# Residue by Residue on a Helical Face of an Isochorismatase

The surface in question is a patch of helices with a loop running along its edge. Its middle is greasy and aromatic, built from isoleucine, alanine, tyrosine, phenylalanine and tryptophan. Acidic residues dot the rim, and a few exposed backbone groups offer hydrogen bonds. The protein is an isochorismatase, possibly just one domain of it, and the binder is a nanobody, a single antibody domain that makes contact mainly through three loops, CDR1 to CDR3.

Nothing here was measured: the structures are computed, and each verdict on binding reflects how a structure prediction model rated that variant's interface.

Target, isochorismatase: MSQGKLIYDIADFYAEIAAILRITTEELAEFESPQEAGVDSVRLLTLSEKWRKRGIDVSFMELAERPGFTAWWELLSARMPVTECEHP

Starting nanobody: QVQLQESGGGLVQPGGSLRLSCAASGLTFGLNGFSWYRQAPGKERELVATTDNATGTPQYADSVKGRFTISRDNAKNTVSLQMNSLKPEDTAVYYCNLFVLGRGSANRYWGQGTQVTVSS

Backbone model:
């Protein structure tokens, strides 16, 4: 049974951005924002589509108007499926 | 140098509860996430629960949803895992993990692990 695939944590988020830029997460950490690191319109659209496929309903425009990694993660976190106790 | 110390493991009967704790020392602050992993003998280490210092929204593996609760105390740089309704399949070494984004670095740190044994 495949586990871990249902969880998308901050390390996964950061690694995905680094991967689309073809750099390491340590290299990505040198930048204050995805835009400074080189996330252009095409990469931003690709990321938004990947996140939507995971059930994280964020749009190109919402990401484009947020200038930093923290703001992006806060947005993604707020849009993730809620894990709750199904039956007490 | 960041170090993680887990505590709270032990032997418990099925249906019982345990609370694990993990304290981080040497943490310089940035965006970070605490996670609990577990590894049973002969199996791969698996992610159990995670949370972060942004929204703090927790995520859980399907096998523990509704039974385990992760929480963090940002002031003390600690994370806890409340484990209820324990089952024999929860038997494993539980590891605390921290992922930290700092200026010029992105690092993952592991604790030494704490044994949880669920047995009659």
């Amino acid at each position: 049974m495949s586990q871990g695939k249902l969880i998308y944590d901050i390390a996964d988020f950061y690694a995905e951005i680094a991967a689309i830029l073809r750099i390491t997460t340590e290299e990505l950490a040198e930048f204050e924002s995805p835009q400074e690191a080189g996330v252009d319109s095409v990469r931003l659209l690709t990321l938004s589509e990947k996140w939507r496929k995971r059930g994280i309903d964020v749009s190109f425009m919402e990401l484009a108007e947020r200038p930093g990694f923290t703001a992006w993660w806060e947005l993604l976190s707020a849009r993730m499926p809620v894990t709750e106790c199904e039956h007490p | 140098q960041v170090q993680l110390q887990e505590s709270g493991g032990g032997l418990v009967q099925p249906g019982g509860s345990l609370r694990l704790s993990c304290a981080a020392s040497g943490l310089t602050f940035g965006l970070n996430g605490f996670s609990w992993y577990r590894q049973a003998p002969g199996k791969e280490r698996e992610l159990v629960a995670t949370t972060d210092n942004a929204t703090g929204t927790p995520q859980y593996a399907d096998s523990v949803k509704g039974r385990f609760t992760i929480s963090r105390d940002n002031a003390k740089n600690t994370v806890s895992l409340q484990m209820n309704s324990l089952k024999p399949e929860d038997t494993a070494v539980y590891y605390c993990n921290l992922f930290v984004l700092g200026r010029g670095s992105a690092n993952r740190y592991w604790g030494q692990g704490t044994q949880v044994t669920v047995s009659s």

Numbering simply counts along each chain, not by an antibody scheme. In the starting model, the binder's Phe99 (CDR3) sat on the target's Ile10, Ala11 and Tyr14, while Leu31 (CDR1) touched Ile10 and Trp73. Asp52 (CDR2) hydrogen-bonded to Trp73, and Gln59 (CDR2) did so to the backbone of Tyr8. Each design below changed the baseline, meaning the best design so far.

## Gly104→Leu

Gly104 is in CDR3, where it only grazed the target's Ala29 and Glu30. The edit put a bulky, greasy side chain there. The sequence containing Gly104→Leu was predicted to bound the target more loosely, so the starting design remained the baseline. Leu104 found no lasting contact, although neighboring Leu101 gained one with Phe69. Perhaps the added bulk had no pocket to fill.

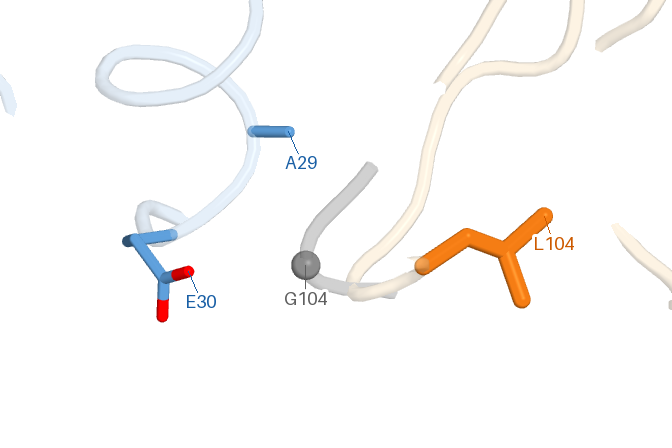
Close-up of Gly104→Leu, with the old residue gray, the new side chain orange and the target's Ala29 and Glu30 blue. Only one of the repeated predictions is pictured each time, with dashes for its possible hydrogen bonds; the description keeps to bonds found in a majority of the models.

## Leu101→Tyr

Leu101, also in CDR3, rested on the target's Tyr14. Tyrosine brings an aromatic ring and a hydroxyl. Leu101→Tyr, applied to this binder, was predicted to yield a tighter binder of the target, and it became the baseline. Tyr101 touched Tyr14, Leu28 and Ala29, and its side chain hydrogen-bonded to the backbone of the last two. The whole pose shifted as well, bringing a salt bridge from the binder's Arg108 to Asp9 and a backbone hydrogen bond between Arg103 and Ala29. A side chain both aromatic and polar probably suits this spot, though the shift may account for part of the gain.

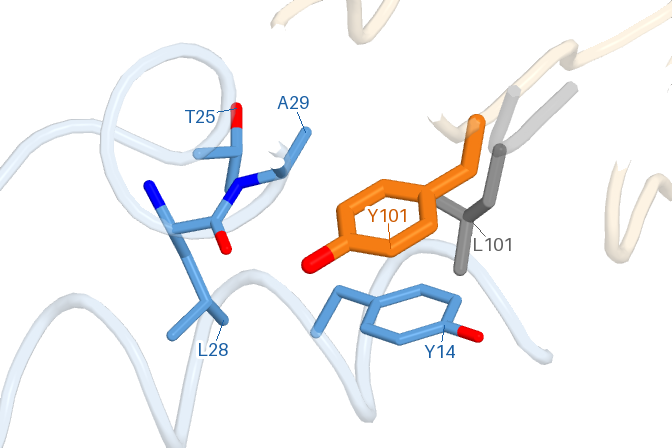
Close-up of Leu101→Tyr beside the target's Tyr14, Thr25, Leu28 and Ala29.

## Thr57→Arg

Thr57, in CDR2, had no steady contact with the target. Arginine is far longer and carries a positive charge. Thr57→Arg vs. the baseline, in predicted binding: advantage to the variant, which was carried forward. Arg57 reached Ser77, packing against it and hydrogen-bonding to its backbone. The likely benefit is reach, since the shorter threonine left this part of the surface untouched.

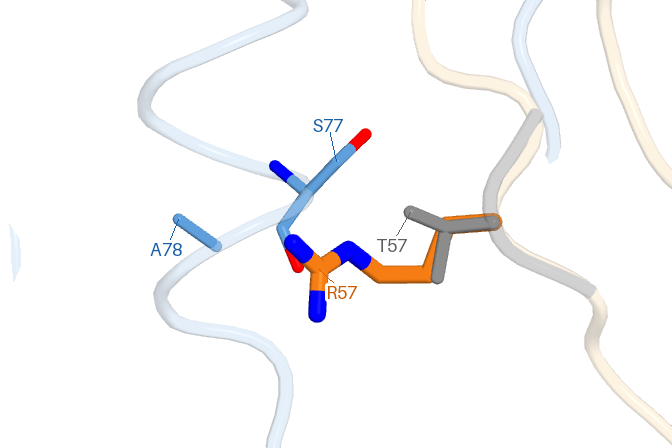
Close-up of Thr57→Arg near the target's Ser77 and Ala78.

## Tyr101→Asp

By now Tyr101 touched the target's Tyr14, Thr25, Leu28 and Ala29 and held its two backbone hydrogen bonds. Aspartate is smaller and negatively charged. The sequence containing Tyr101→Asp was predicted to bind the target much more loosely, and the baseline stood. Asp101 kept only Tyr14, with a hydrogen bond to it, and the backbone bonds from Arg103 and Gly104 to Ala29 vanished too. A small charged group probably cannot replace an aromatic ring on this largely greasy patch.

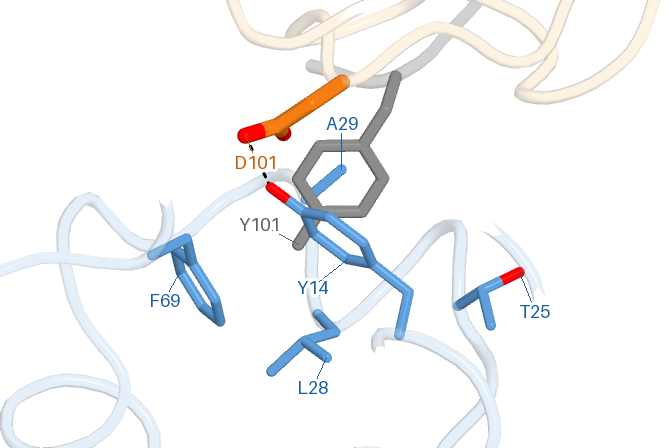
Close-up of Tyr101→Asp with the target's Tyr14, Thr25, Leu28, Ala29 and Phe69.

## Tyr101→Leu

This edit returned the starting residue to position 101, but within the improved baseline, where Tyr101 had the same contacts as before. Tyr101→Leu, applied to this binder, was predicted to yield a far looser binder of the target, so tyrosine stayed. Leu101 touched only Tyr14. Arg103 gained a salt bridge with Glu32 and Asn107 a hydrogen bond to Thr25, but Arg57 lost Ser77 and Ala106 lost Thr25. Leucine is greasy but cannot hydrogen-bond through its side chain, which may be much of what was missed.

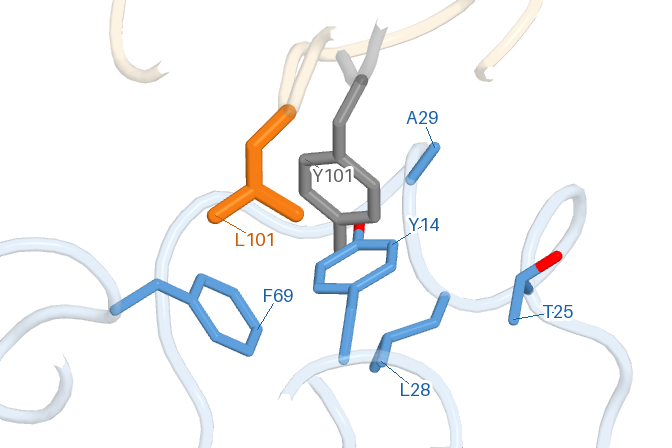
Close-up of Tyr101→Leu with the target's Tyr14, Thr25, Leu28, Ala29 and Phe69.

## Ala106→Ser

Ala106, late in CDR3, packed on the target's Thr25 and Glu26. Serine adds a single hydroxyl. Ala106→Ser vs. the baseline, in predicted binding: a large advantage to the baseline, which was kept. Yet Ser106 still touched Thr25 and even hydrogen-bonded to it, while Lys65 gained a contact with Thr83. Only the touch on Glu26 was lost, so the contacts don't really explain so large a drop.

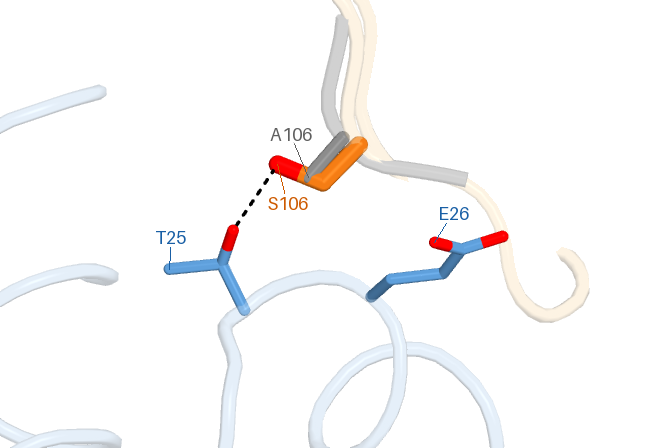
Close-up of Ala106→Ser beside the target's Thr25 and Glu26.

## Leu31→Val + Gly33→Ala

Both edits are in CDR1. Leu31 packed on the target's Tyr14, and Gly33 just brushed Ile10. Each replacement is a modest change in greasy bulk. The sequence containing Leu31→Val + Gly33→Ala was predicted to bind the target more tightly, and both edits were carried forward. Val31 touched Ile10 as well as Tyr14, while Ala33 did no more than glycine had. The compact valine may fit well between those two residues, but the edits were never separated, so neither can claim the gain.

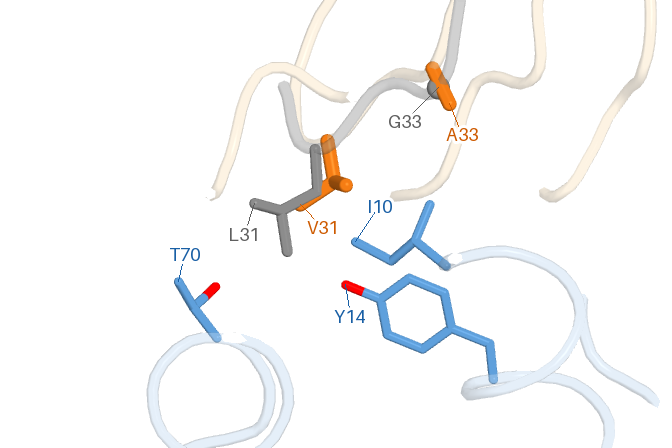
Close-up of Leu31→Val + Gly33→Ala near the target's Ile10, Tyr14 and Thr70.

## Phe99→Val

Phe99 in CDR3 lay across the target's Ile10, Ala11 and Tyr14. Valine is also greasy, but much smaller and not aromatic. Phe99→Val, applied to this binder, was predicted to yield a much looser binder of the target, and the baseline stayed. The model could not place this variant reliably, so it offers no new contacts to read. The lost ring probably left too little greasy surface at the center.

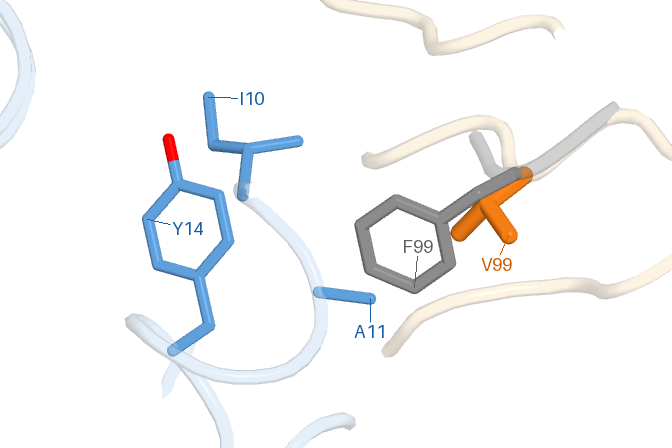
Phe99→Val laid onto the baseline's pose, near the target's Ile10, Ala11 and Tyr14.

## Gly104→Asp

In the baseline, the backbone of Gly104 hydrogen-bonded to the backbone of the target's Ala29. The edit gave this position a negative charge. Gly104→Asp vs. the baseline, in predicted binding: advantage to the baseline, which did not change. Asp104 packed against Glu30, and the backbone bonds to Ala29 from both 104 and Arg103 disappeared. Two negative charges side by side are a plausible cause.

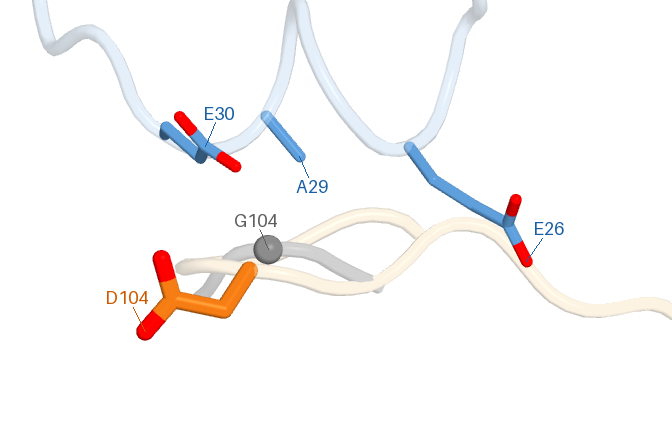
Close-up of Gly104→Asp with the target's Glu26, Ala29 and Glu30.

## Arg57→Leu

Arg57 packed on the target's Ser77 and hydrogen-bonded to its backbone. Leucine has neither the charge nor the hydrogen bond. The sequence containing Arg57→Leu was predicted to bind the target with about the same tightness, and arginine was retained. Leu57 only skimmed Ser77, which suggests that arginine's hydrogen bond contributed little.

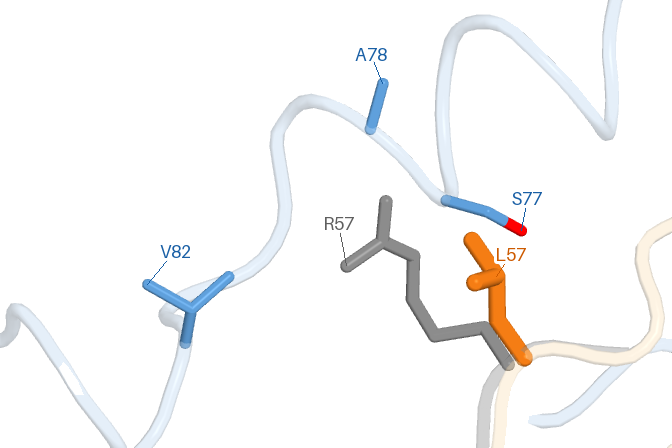
Close-up of Arg57→Leu near the target's Ser77, Ala78 and Val82.

## Arg108→Glu

Arg108, near the end of CDR3, formed a salt bridge with the target's Asp9. Glutamate reverses the charge. Arg108→Glu, applied to this binder, was predicted to yield a far looser binder of the target, so the baseline held. No trustworthy placement came out of the model. Swapping attraction for repulsion opposite Asp9 is the likely reason.

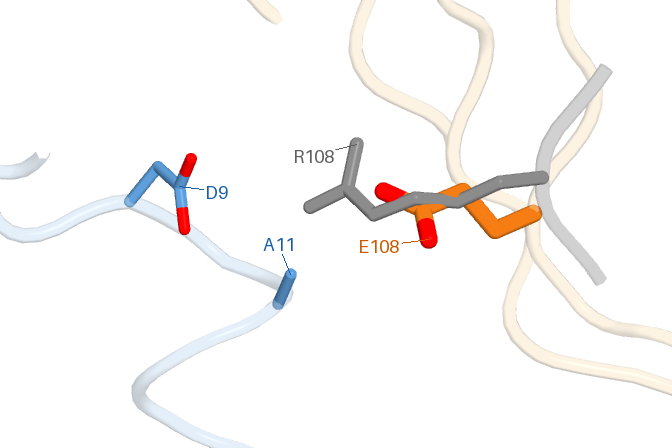
Close-up of Arg108→Glu facing the target's Asp9 and Ala11.

## Arg57→His

The same Arg57, with the same hold on the target's Ser77, was replaced by the shorter, ring-bearing histidine. Arg57→His vs. the baseline, in predicted binding: roughly a tie, and arginine stayed. His57, like leucine, scarcely met Ser77. This again suggests that the position does not depend on arginine's particular bond.

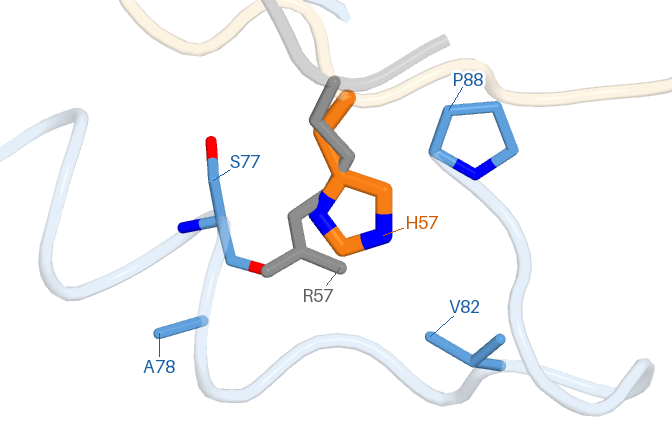
Close-up of Arg57→His near the target's Ser77, Ala78, Val82 and Pro88.

## Ala106→Leu

Ala106 still packed on the target's Thr25 and Glu26. Leucine is greasy like alanine but considerably larger. The sequence containing Ala106→Leu was predicted to bind the target much more loosely, and alanine was kept. The variant had no dependable pose. Lack of room for a larger side chain is a reasonable guess.

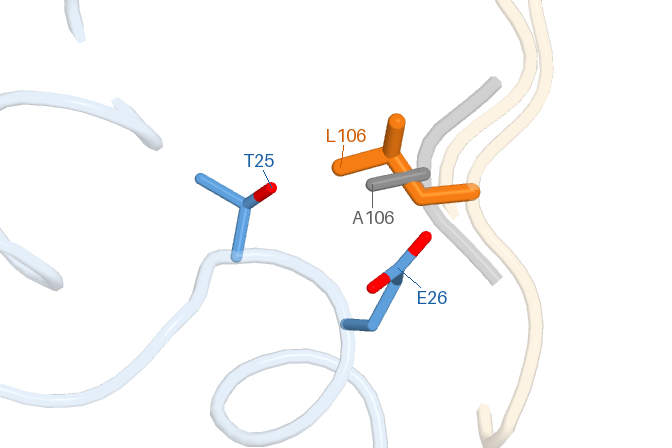
Close-up of Ala106→Leu beside the target's Thr25 and Glu26.

## Asp52→Leu

Asp52, in CDR2, packed on the target's Ile10 and Trp73 and hydrogen-bonded to Trp73. Leucine is similar in size but has no polar group. Asp52→Leu, applied to this binder, was predicted to yield a much looser binder of the target, so aspartate remained. Here too the model settled on no reliable pose. The missing hydrogen bond to Trp73 is the likeliest culprit.

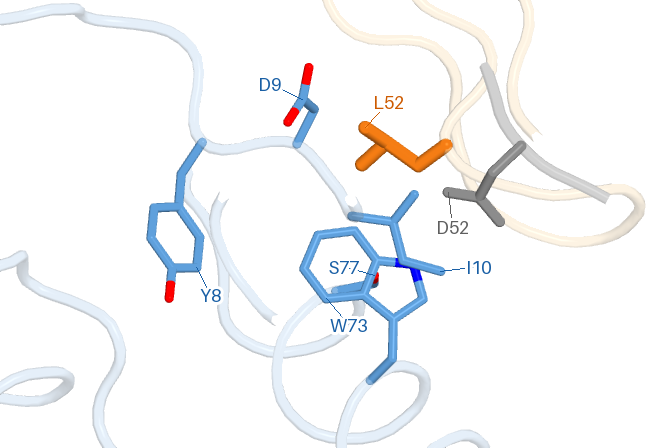
Asp52→Leu laid onto the baseline's pose, near the target's Tyr8, Asp9, Ile10, Trp73 and Ser77.

## Arg57→Val + Tyr101→Trp

Arg57 held the target's Ser77, while Tyr101 touched Tyr14, Thr25 and Ala29 and hydrogen-bonded to the backbone of Leu28 and Ala29. Arg57→Val + Tyr101→Trp vs. the baseline, in predicted binding: advantage to the baseline, which was retained. Val57 made no steady contact. Trp101 spread onto Phe69 but exchanged the two backbone bonds for one, to Thr25. Asp52's packing on Trp73 and Arg108's salt bridge were lost as well. The pair leaves the blame undivided.

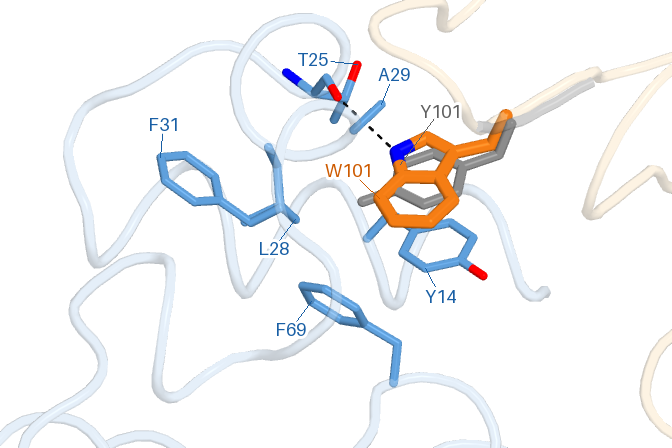
Close-up of Tyr101→Trp, from the design with Arg57→Val, near the target's Tyr14, Thr25, Leu28, Ala29, Phe31 and Phe69.

## Gln59→Leu

Gln59, in CDR2, packed on the target's Ile7 and hydrogen-bonded to the backbone of Tyr8. Leucine can do only the first. The sequence containing Gln59→Leu was predicted to bind the target about as tightly as before, and glutamine stayed. Leu59 kept Ile7, while Asp52 lost its packing on Trp73 and Thr55 its touch on Ser77. Greasy contact with Ile7 may have made up for the lost bond.

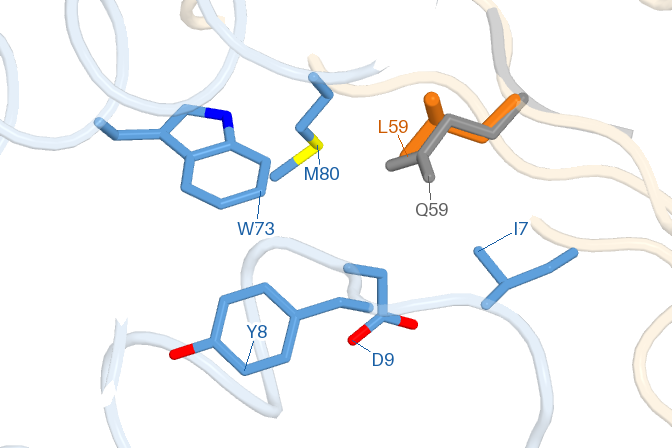
Close-up of Gln59→Leu near the target's Ile7, Tyr8, Asp9, Trp73 and Met80.

## Thr55→Ile + Tyr101→Trp

Thr55, in CDR2, packed on the target's Glu74 and Ser77, and Tyr101 held its usual place. Thr55→Ile + Tyr101→Trp, applied to this binder, was predicted to yield a far looser binder of the target, and neither edit was kept. Ile55 touched the same two residues as threonine. Trp101 again gained Phe69 and had one backbone bond, to Thr25, while Asp52 lost its packing on Trp73 and Arg57 its packing on Ser77. Which edit did more harm is unclear.

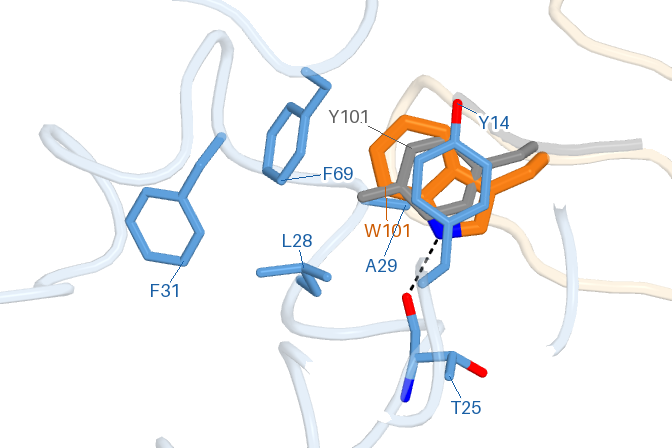
Close-up of Tyr101→Trp, from the design with Thr55→Ile, near the target's Tyr14, Thr25, Leu28, Ala29, Phe31 and Phe69.

## Val31→Asp + Tyr101→Trp

Val31 packed on the target's Ile10 and Tyr14, and Tyr101 was as before. Val31→Asp + Tyr101→Trp vs. the baseline, in predicted binding: advantage to the baseline. Asp31 kept both contacts and added a hydrogen bond to Tyr14, and Trp101 behaved as in the two earlier pairs. A charge among greasy neighbors may have cost something, but tryptophan could equally be responsible.

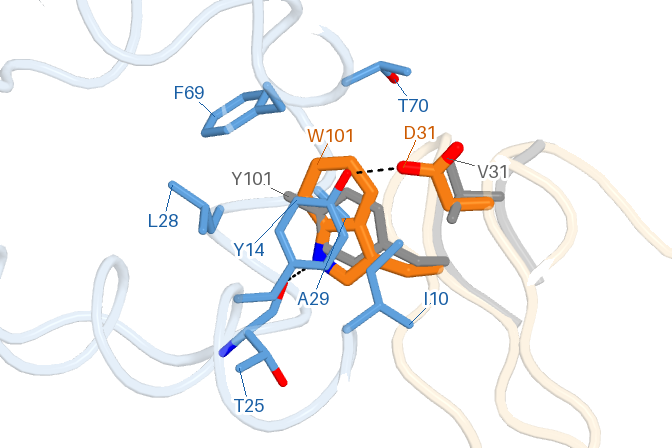
Close-up of Val31→Asp + Tyr101→Trp with the target's Ile10, Tyr14, Thr25, Leu28, Ala29, Phe69 and Thr70.

## The final design

The best design was therefore the one completed by Leu31→Val + Gly33→Ala, which also carries Thr57→Arg and Leu101→Tyr. It is predicted to bind far more tightly than the starting nanobody, with a confidently modelled interface.

Final nanobody: QVQLQESGGGLVQPGGSLRLSCAASGLTFGVNAFSWYRQAPGKERELVATTDNATGRPQYADSVKGRFTISRDNAKNTVSLQMNSLKPEDTAVYYCNLFVYGRGSANRYWGQGTQVTVSS

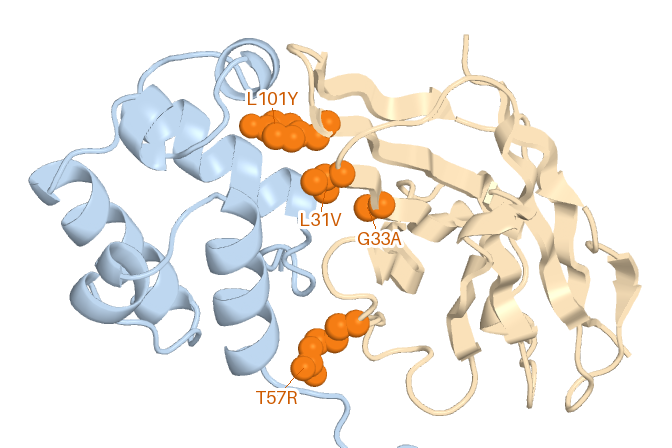
The whole final complex, target pale blue and binder pale orange, with the side chains that differ from the start as orange spheres.

## What this target wants from a binder

The predictions favor a CDR3 that carries most of the interface. Position 99 wants a large aromatic side chain over Ile10, Ala11 and Tyr14; valine was too little. Position 101 wants tyrosine, which pairs a ring with hydrogen bonds to the backbone of Leu28 and Ala29. Leucine and aspartate fell well short, and tryptophan looks unpromising, though it was only tried alongside other edits.

Position 104 is best left as glycine, close to Ala29, since both leucine and aspartate weakened the prediction. Position 106 wants alanine: even serine was costly, for reasons the contacts don't show. Position 108 wants a positive charge facing Asp9, and a negative one should be avoided.

In CDR2, aspartate at 52 appears important for its hydrogen bond to Trp73. Position 57 is more forgiving: arginine improved on threonine, but leucine and histidine did about as well as arginine. Position 59 accepts glutamine or leucine against Ile7. In CDR1, a small greasy residue at 31 suits Ile10 and Tyr14, with the caveat that valine arrived together with Ala33.

Overall, the predictions favor aromatic and greasy contact at the center, a few well-placed polar partners around it, and no extra bulk or negative charge where CDR3 runs close to the helices.